Designing a nanobody against a MaoC-like domain-containing protein

How can a binder hold a surface built largely from loops, where nonpolar side chains and exposed backbone lie beside positive charges? This site on a MaoC-like domain-containing protein from Mycobacteriales poses that problem: covering the greasy parts displaces water from nearby polar groups, which then need new partners.

Target sequence: MVTLACVHVEPTVVFAEDLRVGHEYQLGAHTVTEAELLDFARQWDPQGFHVDAEIAAAGAFGGLIASGIHTIAVFQRLAVRDVFDAWSVIAGRRLVEVAFLHPVRPDDTLTGSMVIDDIVFDDRARALVTGTAIMVNQKNRPVLRTVVELFVRSRS

Starting nanobody: QVQLQESGGGLVQAGGSLRLSCAASGSISNIFQMGWYRQAPGKEREQVAGIDDDGYKSYADSVKGRFTISRDNDTVYLQMNSLKPEDTAVYYCAAYVAPEDTYYPFFEYWGQGTQVTVSS

In silico complex, binder last:
């Protein structure tokens, strides 16, 4: 008996020539629970309004908000999972711009999109790919905009 | 500049209700957070409730279950039920404004305050 586990669909490896300027990718969902928010902030960004509900409630944010660095990490996780994992990525080059547009609250669900802005081939069998990403919360309010650069292999 | 106008304070018996409102006006386009603070004689000002532009709400522990904050654009309301004498204070409306670019500091605006007195 041949099980269906023995039949697989070969993943299509995406090279730089397969990419198109203007193509929009949808990023999946991630819910930032209060526990995750506190765990991240305590380790990586322990400002009072990220780790202490009383301090946060007394200030301009009116309650806990996630570290902006945490929001970048959520973007990267979703981008890898839903987009870059299929690409022949060599390496990230830069976060060209990072704008924190609105606070992220405990239990917010973040989704997003990324658009390819530019693809520049060089003489090293690769291209520099530039993309703009927007992350939004469950109310469709933008919380993060970032412009990223990465190198992707060409076929030749 | 943002101007805040509170209304709805007054004298009420313990167990009663009041509804405060605060309207923001002026030359700004976007208020991130509005809220209510209170100060009783001889005490420091404390946060009562807040609400942001996405409807995220916060409450002091002492008012949870009794007070409800709500917001309609640039007007914020505080429904105060089951009032107790310890709720007696001047209640201040506050608004926190983020300019067009979120890299800039928040600006903070305060109303003049409205007296709430809860008699036994």
């Amino acid at each position: 008996m041949v099980t269906l586990a023995c039949v697989h669909v070969e993943p299509t490896v995406v090279f730089a020539e397969d990419l198109r300027v203007g193509h929009e990718y949808q990023l999946g969902a991630h819910t930032v629970t209060e526990a995750e928010l506190l765990d991240f902030a305590r380790q990586w960004d322990p400002q009072g309004f990220h780790v202490d509900a009383e301090i946060a409630a007394a200030g301009a944010f009116g309650g806990l908000i996630a570290s902006g660095i945490h929001t970048i990490a959520v973007f990267q996780r979703l981008a890898v999972r839903d987009v870059f994992d299929a690409w022949s990525v060599i390496a990230g080059r830069r976060l060209v711009e990072v704008a924190f547009l609105h606070p992220v609250r405990p239990d917010d669900t973040l989704t997003g999109s990324m658009v390819i802005d530019d693809i520049v081939f060089d003489d090293r069998a690769r291209a520099l790919v530039t993309g703009t990403a927007i992350m939004v919360n469950q109310k469709n309010r933008p919380v993060l905009r970032t412009v990223v650069e990465l190198f992707v292999r060409s076929r030749s | 500049q943002v101007q805040l106008q509170e209304s709805g304070g007054g004298l009420v018996q313990a167990g009663g209700s009041l509804r405060l409102s605060c309207a923001a006006s002026g030359s700004i386009s976007n208020i991130f957070q509005m809220g209510w603070y209170r100060q009783a004689p001889g005490k420091e000002r404390e946060q009562v409730a807040g609400i942001d532009d996405d409807g995220y709400k916060s409450y002091a522990d002492s008012v949870k279950g009794r007070f409800t904050i709500s917001r309609d654009n640039d007007t914020v309301y505080l429904q105060m039920n089951s009032l107790k004498p310890e709720d007696t204070a001047v209640y201040y409306c506050a608004a926190y404004v983020a300019p067009e670019d979120t890299y800039y500091p928040f600006f903070e605006y305060w109303g003049q305050g409205t007296q709430v007195t809860v008699s036994s």

Every structure and every effect on binding described here is a computed prediction, not a measurement. Residues are numbered sequentially along each chain, without an antibody numbering scheme. All edits are to the nanobody, and each variant is made from and compared with the working design, the best one so far.

1. What does Y96->I do in CDR3? Result: Predicted affinity is about the same, and the edit is not kept. Y96 rests against target A60, whereas isoleucine only grazes it. In the starting design, loosening this contact appears to cost little.

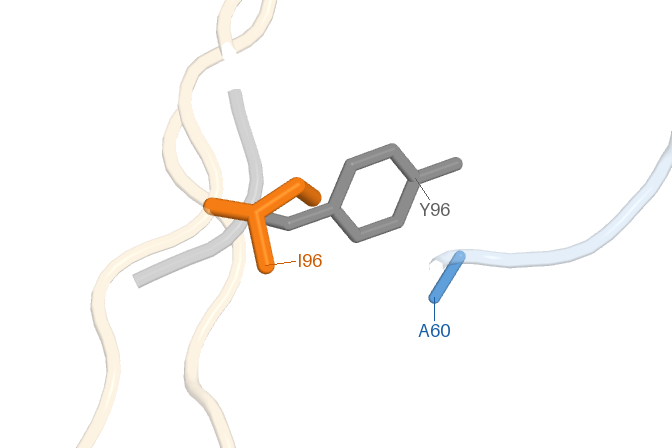
Y96->I beside target A60, with the old side chain gray, the new one orange and target residues blue. Each close-up shows one of several predicted models, with close polar atoms joined by dashes; the description keeps to bonds found in a majority of the models.

2. How does F106->H, also in CDR3, fare? Result: The modelled interface holds level, and F106 stays. The phenyl ring lies against target A60 and F61, while the more polar histidine finds no lasting partner. The contacts do not explain why this loss is tolerated.

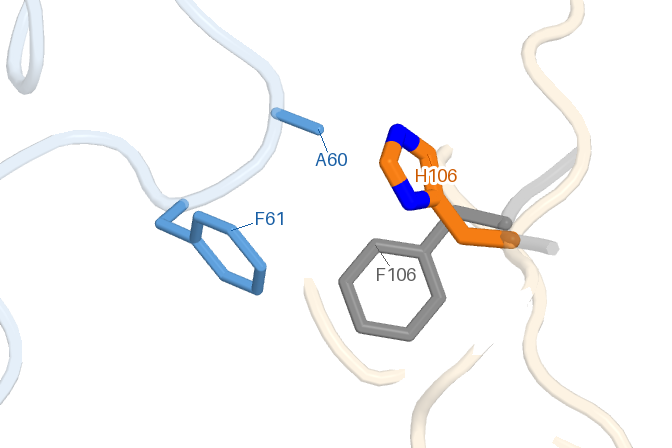
F106->H with target A60 and F61.

3. What happens when D52->Y in CDR2 accompanies Y103->M in CDR3? Result: The modelled interaction gets much weaker, and both edits are dropped. D52 forms a salt bridge with target R105, and Y103 has no consistent contact at this stage. The variant cannot be placed reliably on the target. Losing the charge pair is a plausible cause, but the two edits are not separated.

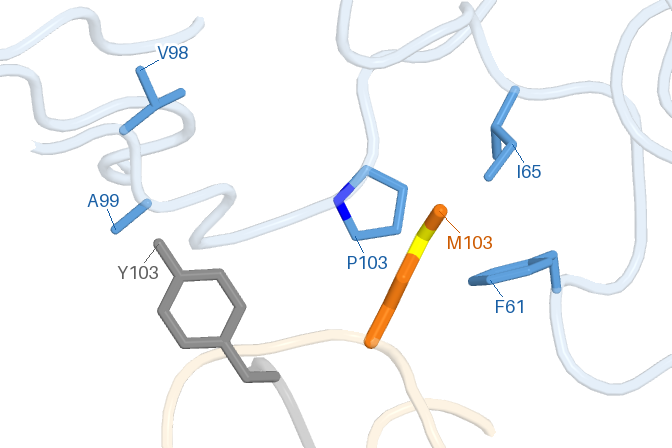
Y103->M, with the variant laid onto the earlier pose, near target F61, I65, V98, A99 and P103.

4. What comes of Y103->W alone? Result: Predicted affinity hardly moves, so the working design keeps tyrosine. Where Y103 has no settled partner, tryptophan meets target F61, F100, L101, H102 and P103 and hydrogen-bonds to the F100 backbone. Meanwhile binder D54 stops leaning on target H102. A longer list of contacts need not mean a better modelled interface.

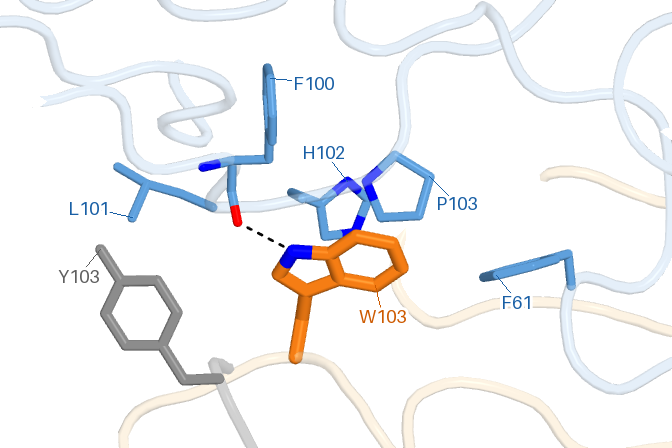
Y103->W, with the old binder laid onto the new pose, among target F61, F100, L101, H102 and P103.

5. Does T102->N in CDR3 change anything? Result: The modelled interaction is essentially unchanged, and the edit is set aside. Threonine brushes target F100, and asparagine brushes both F100 and L101. Neither small polar side chain engages firmly here.

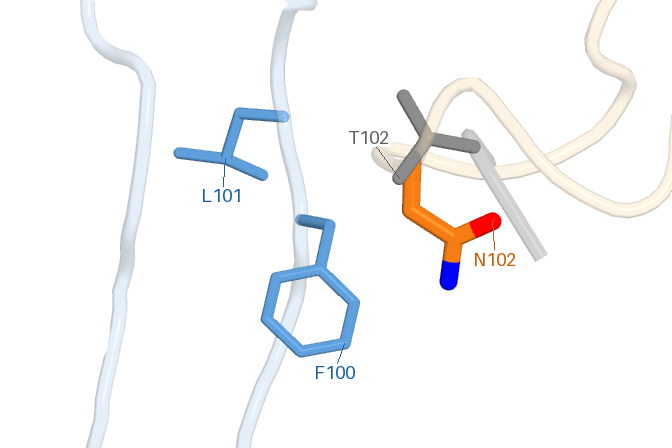
T102->N next to target F100 and L101.

6. What is the effect of D53->S in CDR2? Result: The modelled interface improves, and S53 enters the working design. D53 hydrogen-bonds to target H102 and makes both a salt bridge and a backbone hydrogen bond with target R141. Serine retains only the backbone bond, but binder D54 takes over the bond to H102. Binder D101 and T102 also settle against target L101 and A99 respectively, while binder F32 leaves target H102 and P103. The smaller, neutral residue may let the surrounding loops seat better, outweighing the lost salt bridge.

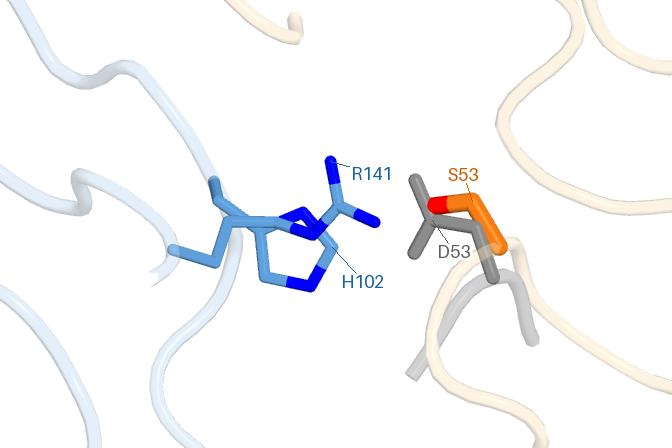
D53->S with target H102 and R141.

7. What about K57->T in CDR2? Result: Predicted affinity stays about where it was, and K57 remains. Neither residue keeps up a contact with the target, which probably explains why removing this positive charge matters so little.

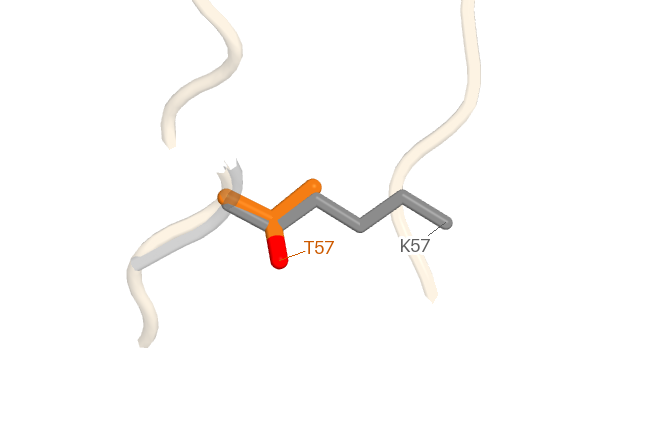
K57->T, with no target residue close enough to be drawn.

8. How do Y56->W in CDR2 and Y104->A in CDR3 act together? Result: The modelled interaction gets stronger, and both edits are carried forward. Y56 lies against target R105 alone, while tryptophan also covers target G62 and G63. Glycines leave their backbone open to a broad, flat ring. Binder position 104 has no stable contact before or after, so tryptophan looks the likelier contributor, though this pair cannot establish that.

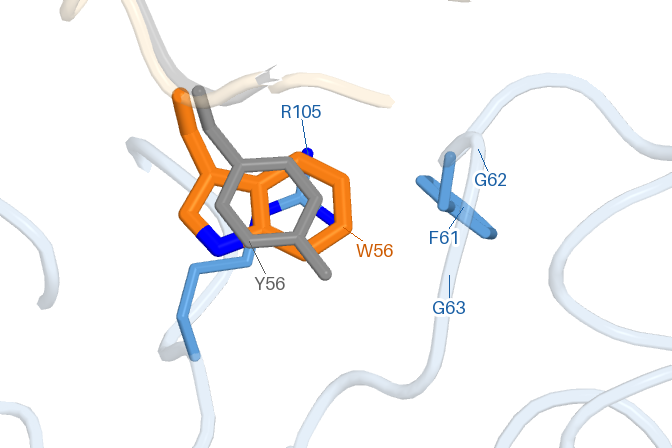
Y56->W with target F61, G62, G63 and R105.

9. What follows from D101->G in CDR3? Result: Predicted affinity decreases, and D101 is retained. Aspartate sits against target L101 and forms a salt bridge with target R145. Glycine loses the bridge and scarcely reaches L101. The missing charge pair probably matters, and glycine may also make the loop more flexible.

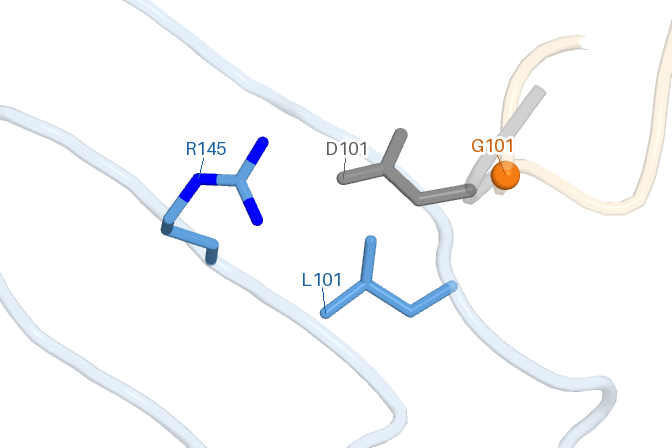
D101->G with target L101 and R145.

10. What does Y96->I do in the present working design? Result: The modelled interface deteriorates sharply, and the edit is rejected. Y96 still rests on target A60, but with isoleucine the prediction finds no dependable binding arrangement. The same edit is neutral in variant 1, so its effect appears to depend on the intervening edits at binder positions 53, 56 and 104. The contacts do not show how.

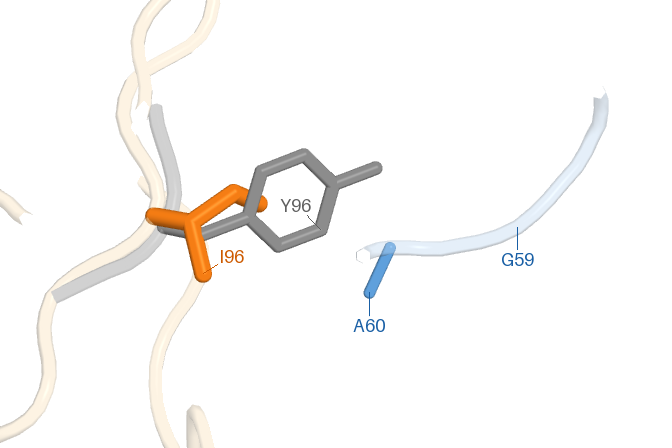
Y96->I near target G59 and A60.

11. How does the design respond to W56->M in CDR2? Result: Predicted affinity decreases steeply, so W56 stays. Tryptophan spans target G62, G63 and R105, whereas the methionine variant has no trustworthy placement. A flexible nonpolar chain seems a poor substitute for a rigid ring lying against backbone and arginine.

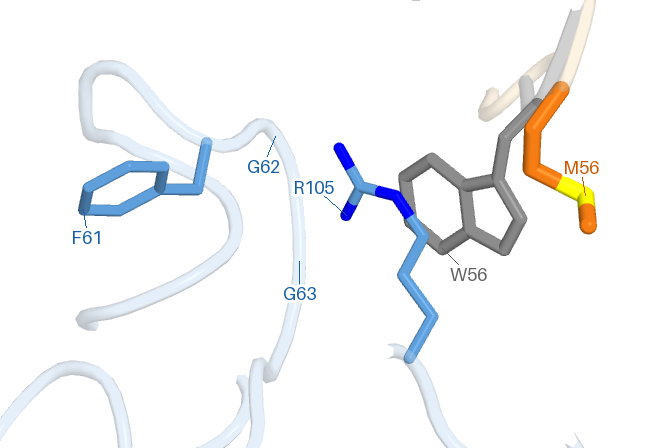
W56->M with target F61, G62, G63 and R105.

12. What if F32->M in CDR1 is combined with Y96->L in CDR3? Result: The modelled interaction gets far weaker, and neither edit is kept. F32 contacts target A60 and F61, while methionine keeps only F61. Leucine preserves the tyrosine's contact with A60 and adds F61, which binder Q33 and F106 now meet as well. These contacts do not account for so large a drop. Aromatic shape may matter at either position or both.

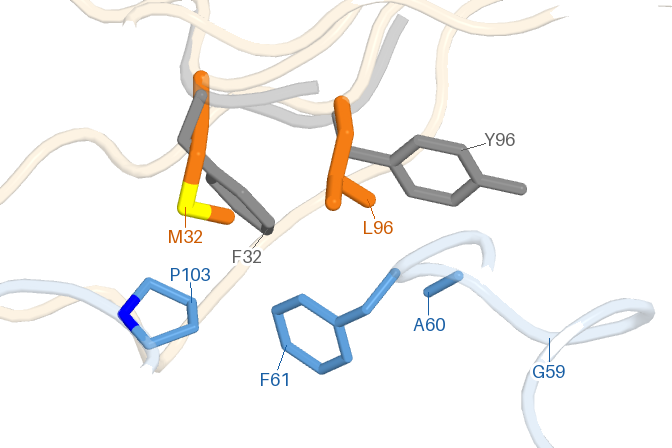
F32->M and Y96->L with target G59, A60, F61 and P103.

13. Where do F32->D in CDR1 and T102->V in CDR3 lead? Result: The modelled interface deteriorates greatly, and the working design stands. Beforehand, F32 meets target A60 and F61, and T102 lies along target A99 and F100. Afterwards the binder's position is too uncertain to assign contacts. Putting a charge against a nonpolar patch looks more disruptive than exchanging threonine for the similarly sized valine, but neither edit is tested alone.

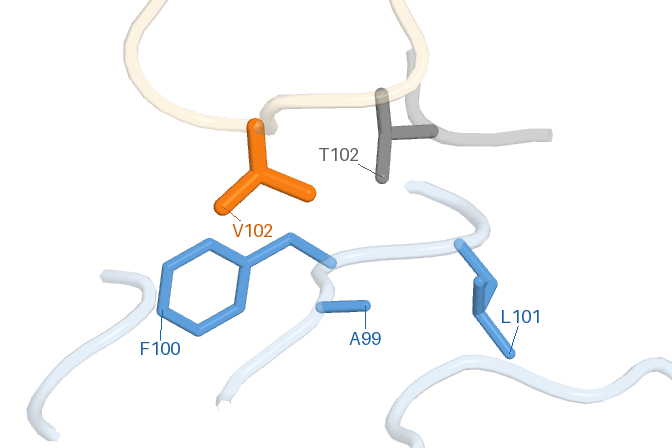
T102->V, with the variant laid onto the earlier pose, beside target A99, F100 and L101.

14. What does W56->Y in CDR2 show? Result: The modelled interaction gets weaker, and tryptophan is retained. Tyrosine keeps the contact with target R105 but gives up G62 and G63. Because binder A104 is still present, this variant isolates position 56 and supports a real contribution from tryptophan to the predicted gain in variant 8. The order of tryptophan, then tyrosine, then methionine fits a preference for a wide aromatic face.

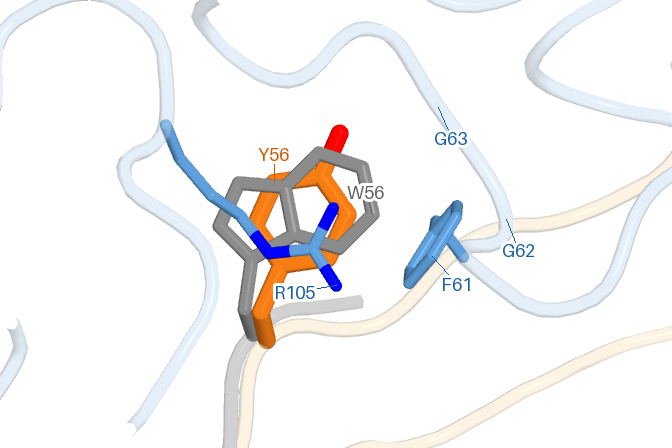
W56->Y with target F61, G62, G63 and R105.

15. How does S53->Y in CDR2 fare alongside F106->W in CDR3? Result: There is a large decrease in predicted affinity, and both edits are discarded. S53 makes a backbone hydrogen bond with target R141, and F106 sits against target A60. No reliable complex emerges for the variant. Both side chains grow, so crowding at either position is possible.

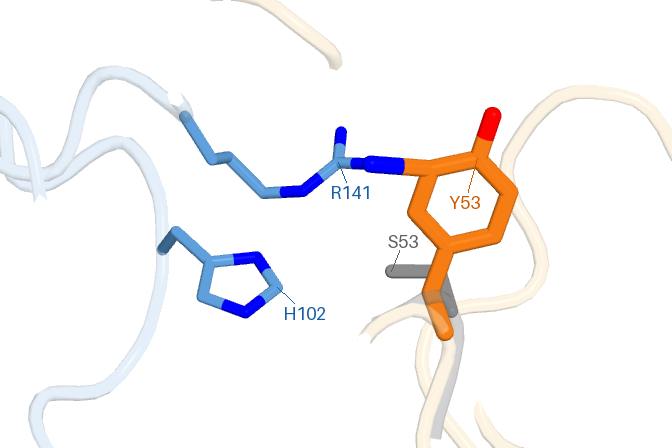
S53->Y with target H102 and R141.

16. What happens with D52->F in CDR2 and T102->F in CDR3? Result: The modelled interaction becomes much weaker, and the pair is dropped. D52 pairs with target R105 and T102 contacts target A99 and F100, but the variant cannot be positioned with any certainty. As in variant 3, an aromatic ring replaces the acid. This points toward a need for the salt bridge, although a second edit clouds both cases.

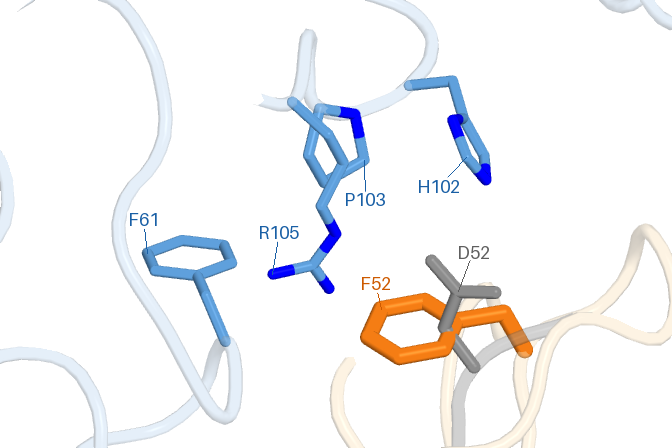
D52->F with target F61, H102, P103 and R105.

17. What is the effect of Y96->E in CDR3? Result: The modelled interface deteriorates severely, and Y96 stays. Tyrosine's contact with target A60 gives way to an unresolved binding arrangement. Glutamate is costly to remove from water, and an alanine offers it no compensating charge. Since isoleucine also fares badly in this background, losing the ring may matter as much as adding the charge.

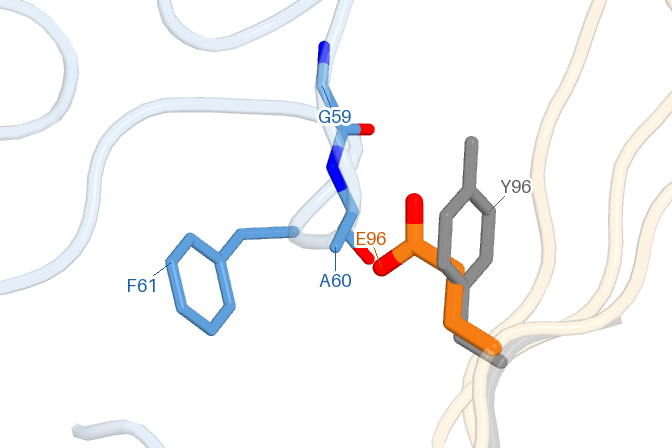
Y96->E, with the variant laid onto the earlier pose, near target G59, A60 and F61.

18. What does Q33->R do in CDR1? Result: Predicted affinity increases, and R33 joins the working design. Glutamine only skims target A60, F61, G62 and R105. Arginine hydrogen-bonds to the A60 backbone and lies against F61, although it brings a positive charge close to R105. Elsewhere, binder S53 gains a hydrogen bond to target R141, binder F106 regains target F61, and binder D54 loses its salt bridge to R141. The new bonds and packing seem to outweigh the electrostatic costs.

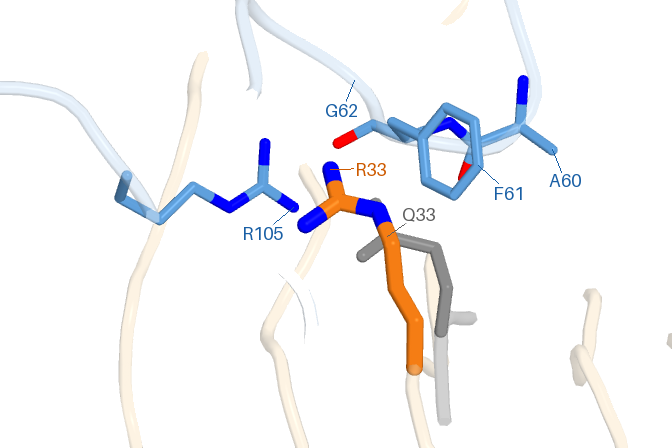
Q33->R with target A60, F61, G62 and R105.

The best design overall is variant 18, which carries Q33->R, D53->S, Y56->W and Y104->A. Its modelled interaction is far stronger than that of the starting nanobody, and its interface is predicted with confidence.

Final nanobody: QVQLQESGGGLVQAGGSLRLSCAASGSISNIFRMGWYRQAPGKEREQVAGIDSDGWKSYADSVKGRFTISRDNDTVYLQMNSLKPEDTAVYYCAAYVAPEDTYAPFFEYWGQGTQVTVSS

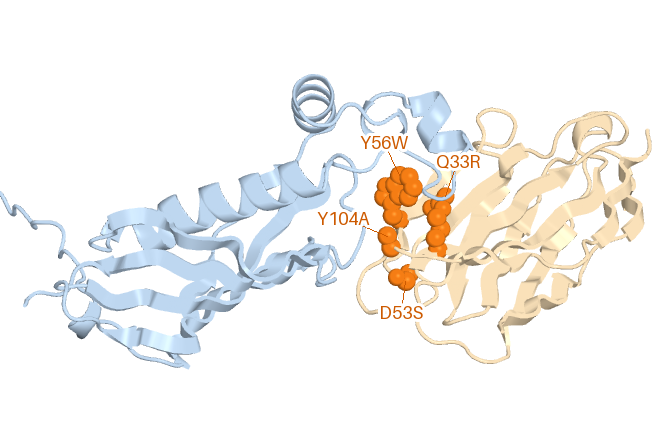
The whole final complex, with the target pale blue, the binder pale orange and the side chains that differ from the start as orange spheres.

What does this target want from a binder? Around the target loop from A60 to G63, the predictions favor aromatic packing together with hydrogen bonds to backbone. Binder F32, Y96 and F106 gather around target A60 and F61, while W56, the best residue tried at its position, covers target G62 and R105. Binder R33, S58 and framework Q47 bond to the backbone of target A60, G62 and A57 respectively, though S58 and Q47 are never varied.

At the target's arginines, the predictions favor selective use of acids. Binder D101 pairs with target R145, and D52 with R105, the latter tested only in double edits. Near target R141, a small neutral serine is preferred to aspartate at binder position 53, with D54 bonding to target H102 and N137. Binder T102 and Y103 complete the final interface along the target strand at F100, with Y103 making a backbone-to-backbone hydrogen bond.

The predictions disfavor shrinking W56, replacing D101 with glycine and, once the other edits are in place, removing the ring at position 96. Paired edits also suggest avoiding bulky aromatics at 52 and 53 and nonaromatic residues at 32. A substitution tolerated in one design needs checking again after the rest of the binder changes.